A tyrosine near the start of a helix, with glutamates and an arginine around it, marks this site on a transcriptional regulator from Archaeoglobi. The binder is an antibody Fv. All structures and binding outcomes here are computed, and none has been measured.

Target sequence: MLLREELFTQSGNEKGKKVLKLLARSGVCEVLFKLETGPRKFSQLMFDVKINPGALSRHLKTLVELGAVSKNDLEMYELTEYGRELISILRQFFEVGDYSKLRIRTSYFE

Starting design: VH: QVQLQQSDAELVKPGASVKISCKASGYSFNPNEIHWVKQKPEQGLEWIGYILAAADFSKYNEKFKGKATLTADKSSSTAYMQLNSLTSEDSAVYFCKMNITGYWGQGTTLTVSS VL: DIVMTQSQKFMSTSLGNRVSVTCKASQNVDFRVAWFQQKPGQSPKTLIYSATYRASGVPDRFTGSGSGTDFTLTINNVQSEDLAEYFCQQYYRLPHTFGGGTKLEIK

Predicted complex (target, then binder):
Amino acid sequence: MLLREELFTQSGNEKGKKVLKLLARSGVCEVLFKLETGPRKFSQLMFDVKINPGALSRHLKTLVELGAVSKNDLEMYELTEYGRELISILRQFFEVGDYSKLRIRTSYFE
Amino acid sequence: QVQLQQSDAELVKPGASVKISCKASGYSFNPNEIHWVKQKPEQGLEWIGYILAAADFSKYNEKFKGKATLTADKSSSTAYMQLNSLTSEDSAVYFCKMNITGYWGQGTTLTVSS
Amino acid sequence: DIVMTQSQKFMSTSLGNRVSVTCKASQNVDFRVAWFQQKPGQSPKTLIYSATYRASGVPDRFTGSGSGTDFTLTINNVQSEDLAEYFCQQYYRLPHTFGGGTKLEIK
């Protein structure tokens, strides 16, 4: 149970909406998923994600500003712990889409 | 160069609270996570949690929930850890570190003595 | 919690030798292991991350290897300044956990 209900207030909801809007941009989730398998240089991401350099640069800048990605001392991009947690949530979200045929449940366990 | 400067050693009585600071220089504080680690003499290292100021987000090792509170001040590039209801078991050296793979602060020794 | 085990608490060697410090995870942690060096009276210093990548400024004689559950930090051509304690850490799953440490002594 959350100690604070502010996550579901208008203010908390707006922060979550900003993150969701970023993740919905074309190519952003793909960059995050590639980084899940290890650190990558800019050129490696561009090739692996098949994304033009302008878009990749903007995505990486925004992901770094959000704190989901950091640029390490070898000039490689890698996930932060926050970034890994975000991806874990995203994977569950996409898996729910695959379960759109889930059996109907009654919601109450007493 | 990246530097994390922690506040000075503290000597406090049981039941008190203390606030340890970790000031970053040479890096942008906002996009980086600050992790906190406890080390007792002749013992291993324990991960306490992290704070990401950019997202106003933190996570705690369950062992330290209620004991530790992590905050940050973007304008001063400083992270803070408050430890409450101190006991002798809280006597340790506390480190901050930048991200998982980055630099460590010099450590802050906390002594809780009656 | 994932337990990180460093079975050798103490190791002794001579200058110029090669030593290997081992670390075993209680379950798969992929490549998400870091190694730290802590000299007496000092804070830890990051040596290796992602199991095999050297941090900036770390000499080539430090190498990391392994994946899954078995990890090794190898120190080639041991120098006097390598007298320290070495810790592994997994960061695959919260809470992050550290090995108990291995103290390297030079006889």

Binder residues carry H: for the heavy chain or L: for the light chain, while target residues, such as that tyrosine, Tyr82, have no prefix. Numbering is sequential along each chain. Each step modifies the incumbent, the best design so far.

## Step 1

Q: H:Glu33 hydrogen-bonds to Thr80 and the backbone of Glu81 and Tyr82, and H:Leu52 rests against Gly67 and Tyr82. True or false: relative to the starting design, H:p.Glu33Thr/H:p.Leu52Ile would favor binding.

A: False; it is predicted to disfavor binding and is dropped. Threonine only grazes Thr80 and Glu81, probably too short to make those bonds, while isoleucine loses Gly67.

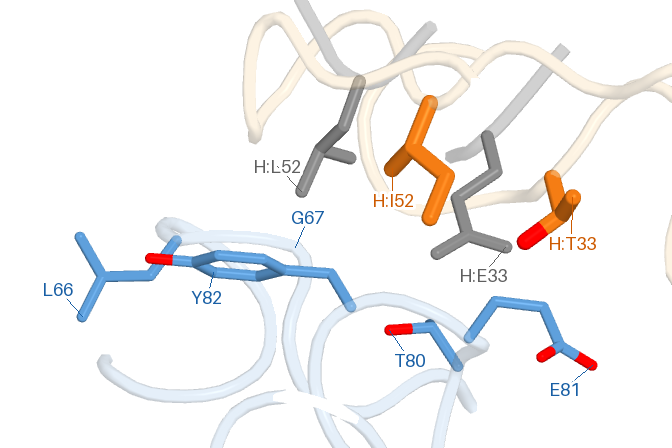
H:p.Glu33Thr/H:p.Leu52Ile, with old side chains gray, new ones orange, and target residues including Gly67, Thr80, Glu81 and Tyr82 blue. Dashes in these pictures mark polar contacts in a single prediction; the description keeps to bonds found in a majority of the models.

## Step 2

Q: Framework residue L:Tyr49 hydrogen-bonds to Asn72. Does L:p.Tyr49Leu impair binding?

A: No, it improves predicted binding and is kept. Leucine just brushes Asn72 and Glu78, and H:Pro31 gains contact with Glu65. The tyrosine's bond seems dispensable, though the contacts hardly explain the gain.

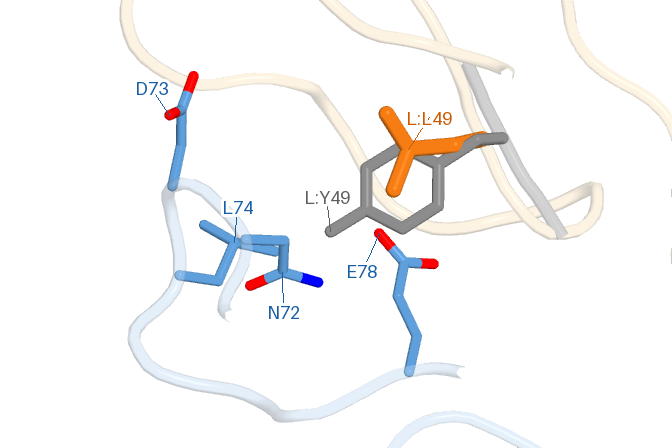
L:p.Tyr49Leu beside Asn72, Asp73, Leu74 and Glu78.

## Step 3

Q: H:Pro31 lies against Glu65, and H:Thr101 skims Glu78. Is H:p.Pro31Thr/H:p.Thr101Pro something I'd regret ordering?

A: No, modelled binding improves, and both mutations carry forward. H:Thr31 keeps Glu65, H:Pro101 meets Asp73, and H:Ile100 settles against Ser70 and Asn72, its backbone bonding to Ser70. Proline may stiffen the loop helpfully, but neither mutation is tested alone.

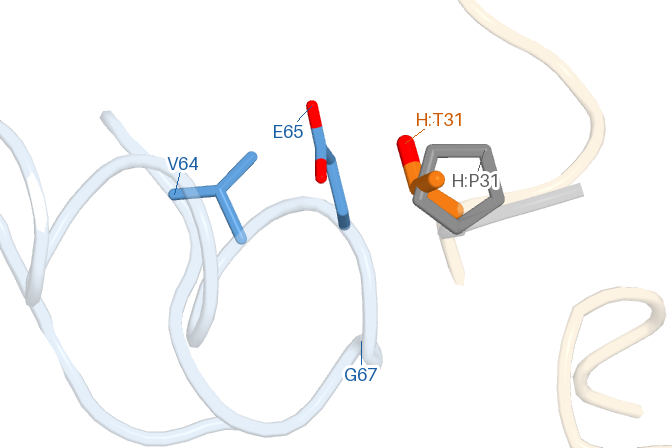
H:p.Pro31Thr near Val64, Glu65 and Gly67.

## Step 4

Q: The backbone of L:Tyr92 bonds to Arg84, which L:Arg93 scarcely reaches. Suppose L:p.Tyr92Gly/L:p.Arg93Lys were present. Would this be a poorer binder?

A: No, a better one by prediction, and the new incumbent. Glycine keeps the backbone bond, and lysine has no lasting contact. Less bulk or positive charge close to Arg84 may help.

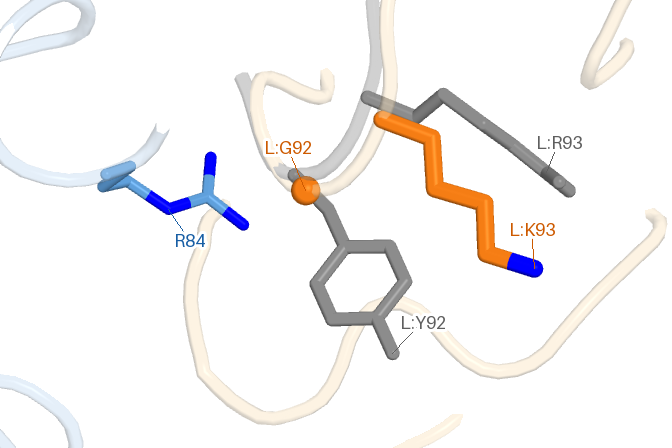
L:p.Tyr92Gly/L:p.Arg93Lys with Arg84.

## Step 5

Q: H:Ile100 touches Ser70, Asn72, Glu78 and Thr80, and the L:Gly92 backbone bonds to Arg84. True or false: H:p.Ile100Ala/L:p.Gly92Tyr would favor binding.

A: False; computed binding weakens, so the incumbent stays. Alanine merely grazes Glu78, tyrosine makes no stable contact, and the bond from H:Asn32 to Ser70 disappears. Lost hydrophobic packing is plausibly part of the cost.

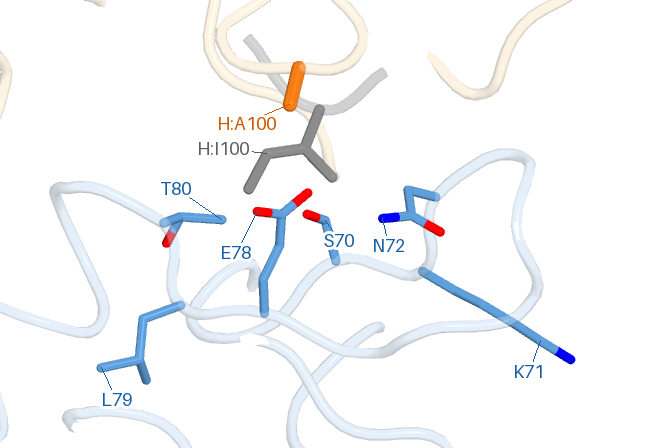
H:p.Ile100Ala among Ser70, Asn72, Glu78 and Thr80.

## Step 6

Q: H:Ile100 covers the patch around Ser70 and Glu78, while L:Arg32 bonds to the Glu36 backbone and leans on Arg84. Does H:p.Ile100Lys/L:p.Arg32Tyr impair binding?

A: Yes, predicted binding is severely impaired, and the pair is discarded. Lysine retains only Glu78, and contacts elsewhere with Ser70, Asp73 and Pro39 vanish. Tyrosine preserves arginine's bond and packing. A charge may suit isoleucine's niche poorly, though either mutation could be responsible.

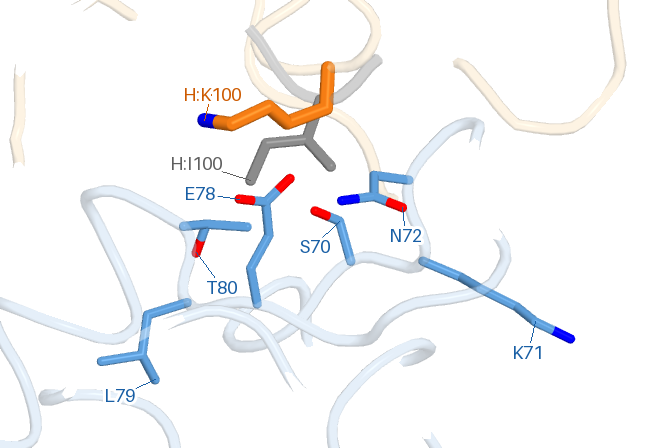
H:p.Ile100Lys with Ser70, Asn72, Glu78 and Thr80.

## Step 7

Q: H:Ala55 sits against Tyr82, and L:Leu94 lightly touches Glu81. Would I regret ordering H:p.Ala55Thr/L:p.Leu94Ile?

A: Probably; modelled binding gets worse, and neither is kept. Both new residues touch what the old ones did, so the contacts leave the decline unexplained.

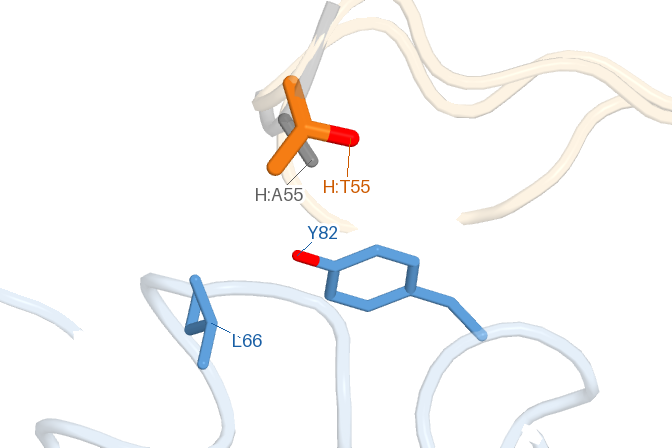
H:p.Ala55Thr beside Leu66 and Tyr82.

## Step 8

Q: H:Tyr103 hydrogen-bonds to Asp73, and the L:Tyr91 backbone to Arg84. Suppose H:p.Tyr103His/L:p.Tyr91Trp were present. Would the binder be poorer?

A: No, it is predicted to be about as good, and the incumbent stands. Histidine only skims Asp73. Tryptophan keeps the Arg84 bond, as is reasonable for a main-chain interaction.

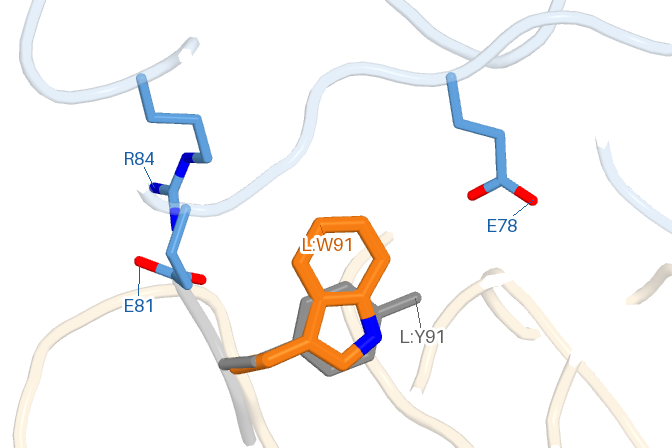
L:p.Tyr91Trp near Glu78, Glu81 and Arg84.

## Step 9

Q: H:Tyr103 bonds to Asp73. True or false: removing its hydroxyl through H:p.Tyr103Phe would favor binding.

A: False; computed binding is essentially unaffected, and tyrosine stays. Phenylalanine has no persistent contact, while the L:Ser56 backbone picks up Asp73. The original bond appears minor or replaceable.

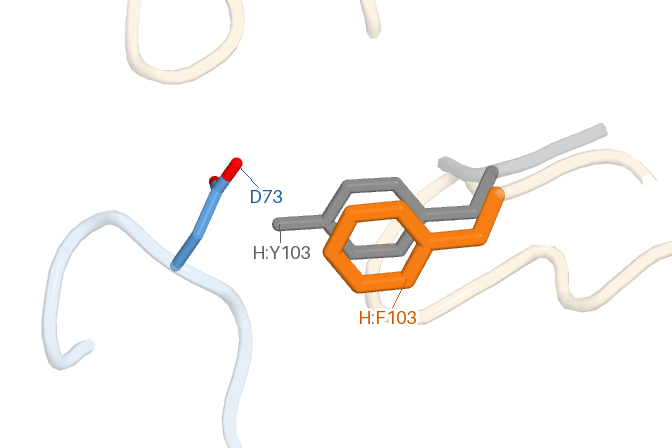
H:p.Tyr103Phe with Asp73.

## Step 10

Q: H:Ala55 touches Tyr82, and L:Arg32 engages Glu36 and Arg84. Does H:p.Ala55Lys/L:p.Arg32Tyr impair binding?

A: Yes, predicted binding falls sharply, and both are set aside. Lysine reaches Leu66 as well as Tyr82, and tyrosine keeps arginine's partners. However, the bonds from H:Tyr50 to the Tyr82 backbone and from L:Gly92 to Arg84 are lost, suggesting that added bulk displaces neighbors.

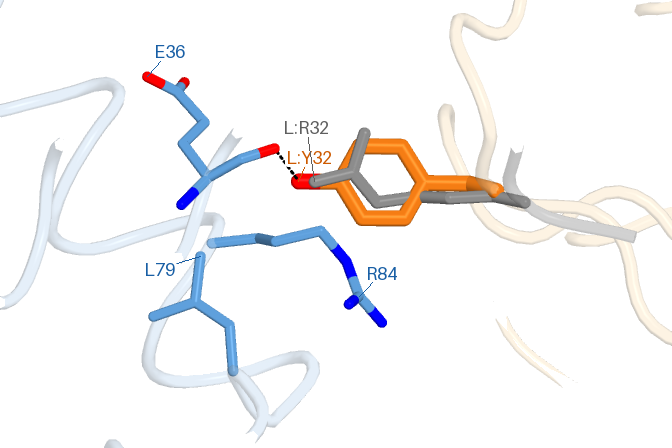
L:p.Arg32Tyr near Glu36, Leu79 and Arg84.

## Step 11

Q: H:Glu33 bonds to Thr80 and the backbone of Glu81 and Tyr82. Is H:p.Glu33Gln an order I'd regret?

A: Probably; modelled binding is far worse, so glutamate stays. Glutamine holds only Glu81. Backbone NH groups are exposed at the start of a helix, where a carboxylate can accept hydrogen bonds through both oxygens. A neutral amide of similar size likely cannot fill that role.

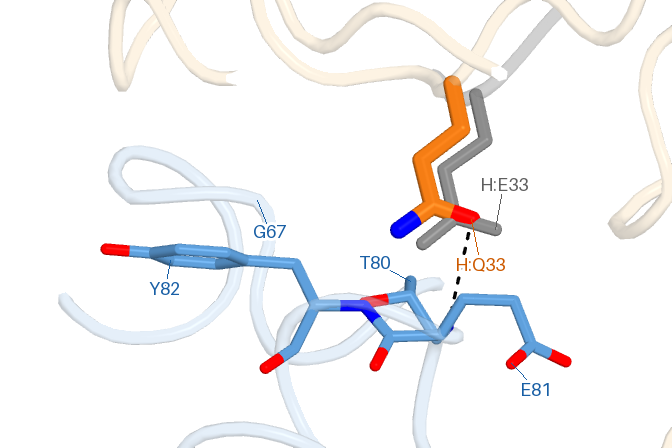
H:p.Glu33Gln with Gly67, Thr80, Glu81 and Tyr82.

## Step 12

Q: Suppose H:p.Glu33Asn replaced that same glutamate facing Thr80, Glu81 and Tyr82. Would the binder be poorer?

A: Yes, poorer by prediction, and it is not adopted. Asparagine bonds to Thr80 and the backbone of Gly67, Glu81 and Tyr82, though H:Asn32 loses Ser70. Hydrogen bonds alone apparently cannot replace glutamate's charge and reach.

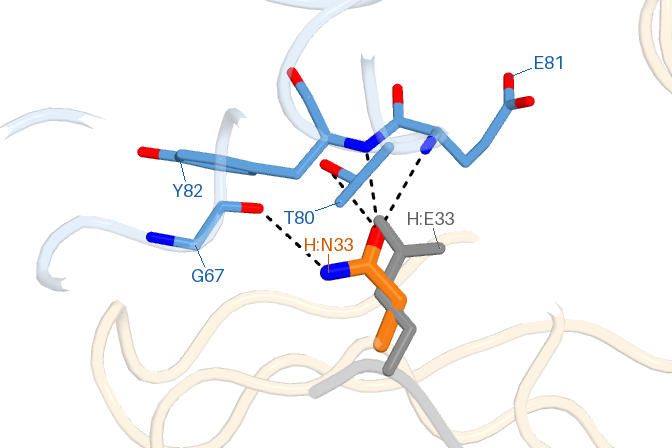
H:p.Glu33Asn with Gly67, Thr80, Glu81 and Tyr82.

## Step 13

Q: H:Leu52 nestles against Gly67 and Tyr82, and L:Arg32 spans Glu36 and Arg84. True or false: H:p.Leu52Phe/L:p.Arg32Val would favor binding.

A: False; it is expected to disfavor binding strongly, and the incumbent holds. Phenylalanine trades Tyr82 for Leu66, and H:Tyr50 and H:Ala55 also lose contacts with Tyr82. Valine touches Arg84 but loses the Glu36 bond. Crowding near Tyr82 and the missing bond may both contribute.

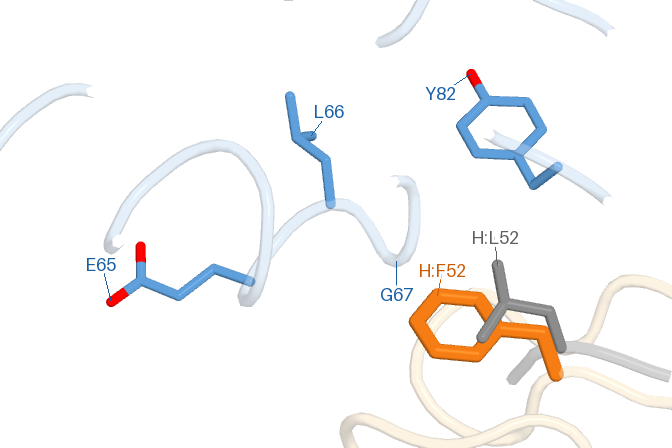
H:p.Leu52Phe beside Leu66, Gly67 and Tyr82.

## Step 14

Q: L:Leu49 now has no stable contact, and the L:Tyr91 backbone bonds to Arg84. Does L:p.Leu49Phe/L:p.Tyr91Ser impair binding?

A: No, computed binding improves, making this the incumbent. Phenylalanine lies against Leu74 and Glu78, and serine keeps the Arg84 bond. H:Asn99 takes over Ser70 from H:Asn32 and H:Ile100, while H:Tyr103 presses against Asp73. The ring plausibly fills unused space, but serine may share the credit.

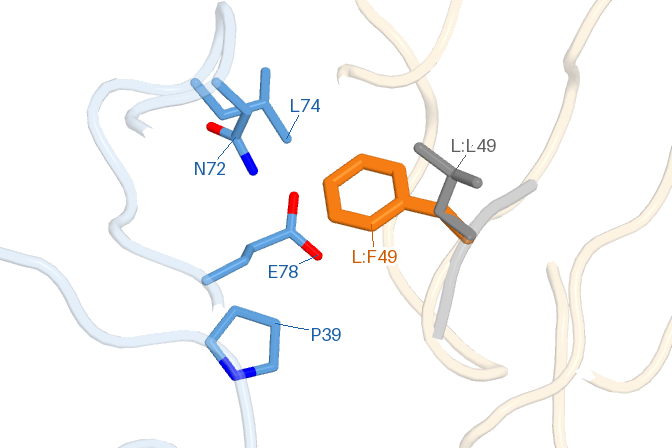
L:p.Leu49Phe among Pro39, Asn72, Leu74 and Glu78.

## Step 15

Q: H:Glu33 grips Thr80, Glu81 and Tyr82, and H:Lys59 forms a salt bridge with Glu85. Would I regret ordering H:p.Glu33Gly/H:p.Lys59Arg?

A: Probably; predicted binding declines, and the pair is dropped. Arginine maintains the bridge, but glycine makes no lasting contact and H:Tyr50 loses its Tyr82 bond. The missing carboxylate is the likelier cause.

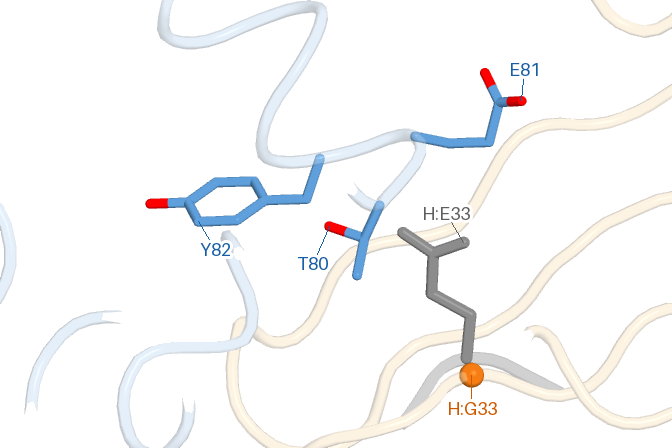
H:p.Glu33Gly near Thr80, Glu81 and Tyr82.

## Step 16

Q: H:Glu33 holds Thr80, Glu81 and Tyr82, while L:Phe49 touches Leu74 and Glu78. Suppose H:p.Glu33Asp/L:p.Phe49Tyr were present. Would the binder be poorer?

A: Yes, poorer as modelled, so neither carries forward. Aspartate keeps the charge but loses the Thr80 and Tyr82 bonds, probably for lack of reach. Tyrosine adds bonds to Asn72 and Asp73, while H:Tyr103 releases Asp73 and H:Asn99 releases Ser70. Either mutation may hurt.

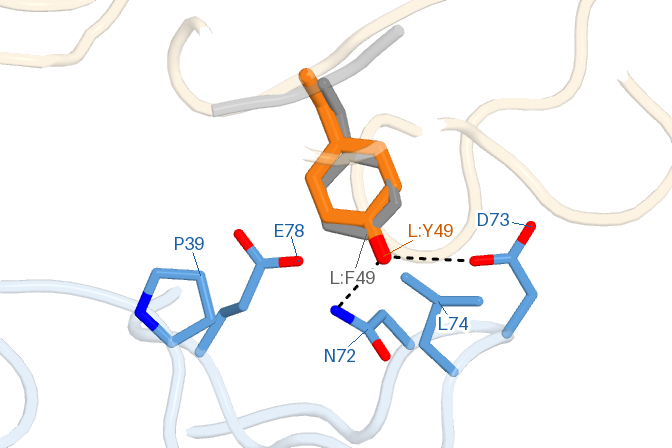
L:p.Phe49Tyr with Asn72, Asp73, Leu74 and Glu78.

## Step 17

Q: L:Arg32 contacts Glu36 and Arg84, and L:Phe49 covers Leu74 and Glu78. True or false: L:p.Arg32Lys/L:p.Phe49Met would favor binding.

A: False; predicted binding weakens, and the incumbent remains. Lysine still puts a positive charge near Arg84, without the packing or Glu36 bond that may offset the repulsion. Methionine keeps only Leu74, and L:Ser91 loses its Arg84 bond.

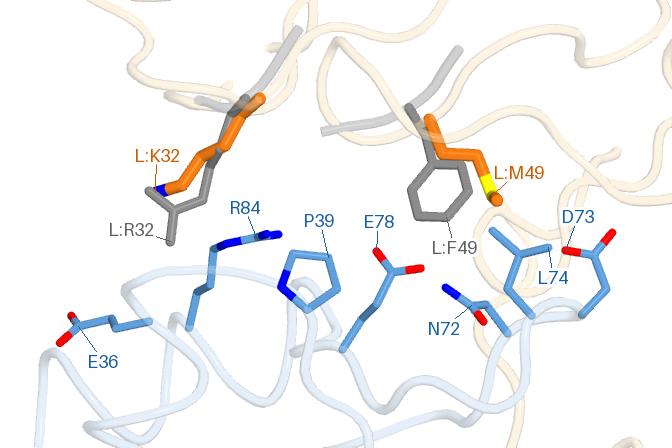
L:p.Arg32Lys/L:p.Phe49Met with Glu36, Leu74, Glu78 and Arg84.

## Step 18

Q: H:Phe57 rests on Tyr82, and the L:Gly92 backbone bonds to Arg84. Does H:p.Phe57Glu/L:p.Gly92Ser impair binding?

A: Yes, computed binding is far worse, and the pair is rejected. The binder cannot be placed reliably, so its new contacts are unknown. Swapping a ring for a negative charge near Glu85 could be costly, though serine's part is unresolved.

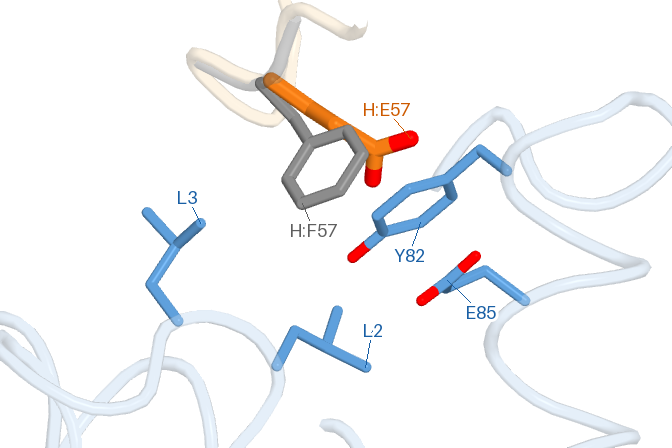
H:p.Phe57Glu overlaid on the incumbent's pose, with Leu2, Leu3, Tyr82 and Glu85.

## The resulting design

The best design comes from step 14 and is predicted to bind far better than the start, with a confidently modelled interface. It carries H:p.Pro31Thr/H:p.Thr101Pro and L:p.Tyr49Phe/L:p.Tyr91Ser/L:p.Tyr92Gly/L:p.Arg93Lys.

Final design: VH: QVQLQQSDAELVKPGASVKISCKASGYSFNTNEIHWVKQKPEQGLEWIGYILAAADFSKYNEKFKGKATLTADKSSSTAYMQLNSLTSEDSAVYFCKMNIPGYWGQGTTLTVSS VL: DIVMTQSQKFMSTSLGNRVSVTCKASQNVDFRVAWFQQKPGQSPKTLIFSATYRASGVPDRFTGSGSGTDFTLTINNVQSEDLAEYFCQQSGKLPHTFGGGTKLEIK

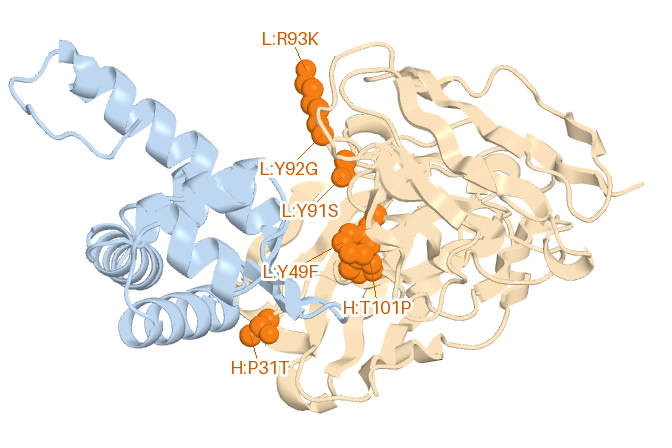
The whole final complex, with the target pale blue, the binder pale orange, and side chains that differ from the start as orange spheres.

## What this target wants

The predictions most clearly favor H:Glu33, whose charge and length appear to suit Thr80 and the helix backbone at Glu81 and Tyr82. Around Tyr82, they favor keeping the nonpolar H:Leu52, H:Ala55 and H:Phe57, with H:Tyr50 alongside and a positive H:Lys59 facing Glu85.

Near Arg84, they favor L:Arg32, which also reaches the Glu36 backbone. L:Ser91 and L:Gly92 bond through their main chain, so small residues suffice there. Along the target's strands and the loop between them, the preference is for hydrophobic H:Ile100, H:Pro101 and L:Phe49, while H:Tyr103 tolerates some change. Most of these preferences rest on paired mutations and are correspondingly less certain.

The predictions argue against replacing H:Glu33 or L:Arg32 even with close relatives, adding bulk or charge around Tyr82, shrinking or charging H:Ile100, and putting tyrosine in place of L:Phe49 for the sake of extra hydrogen bonds.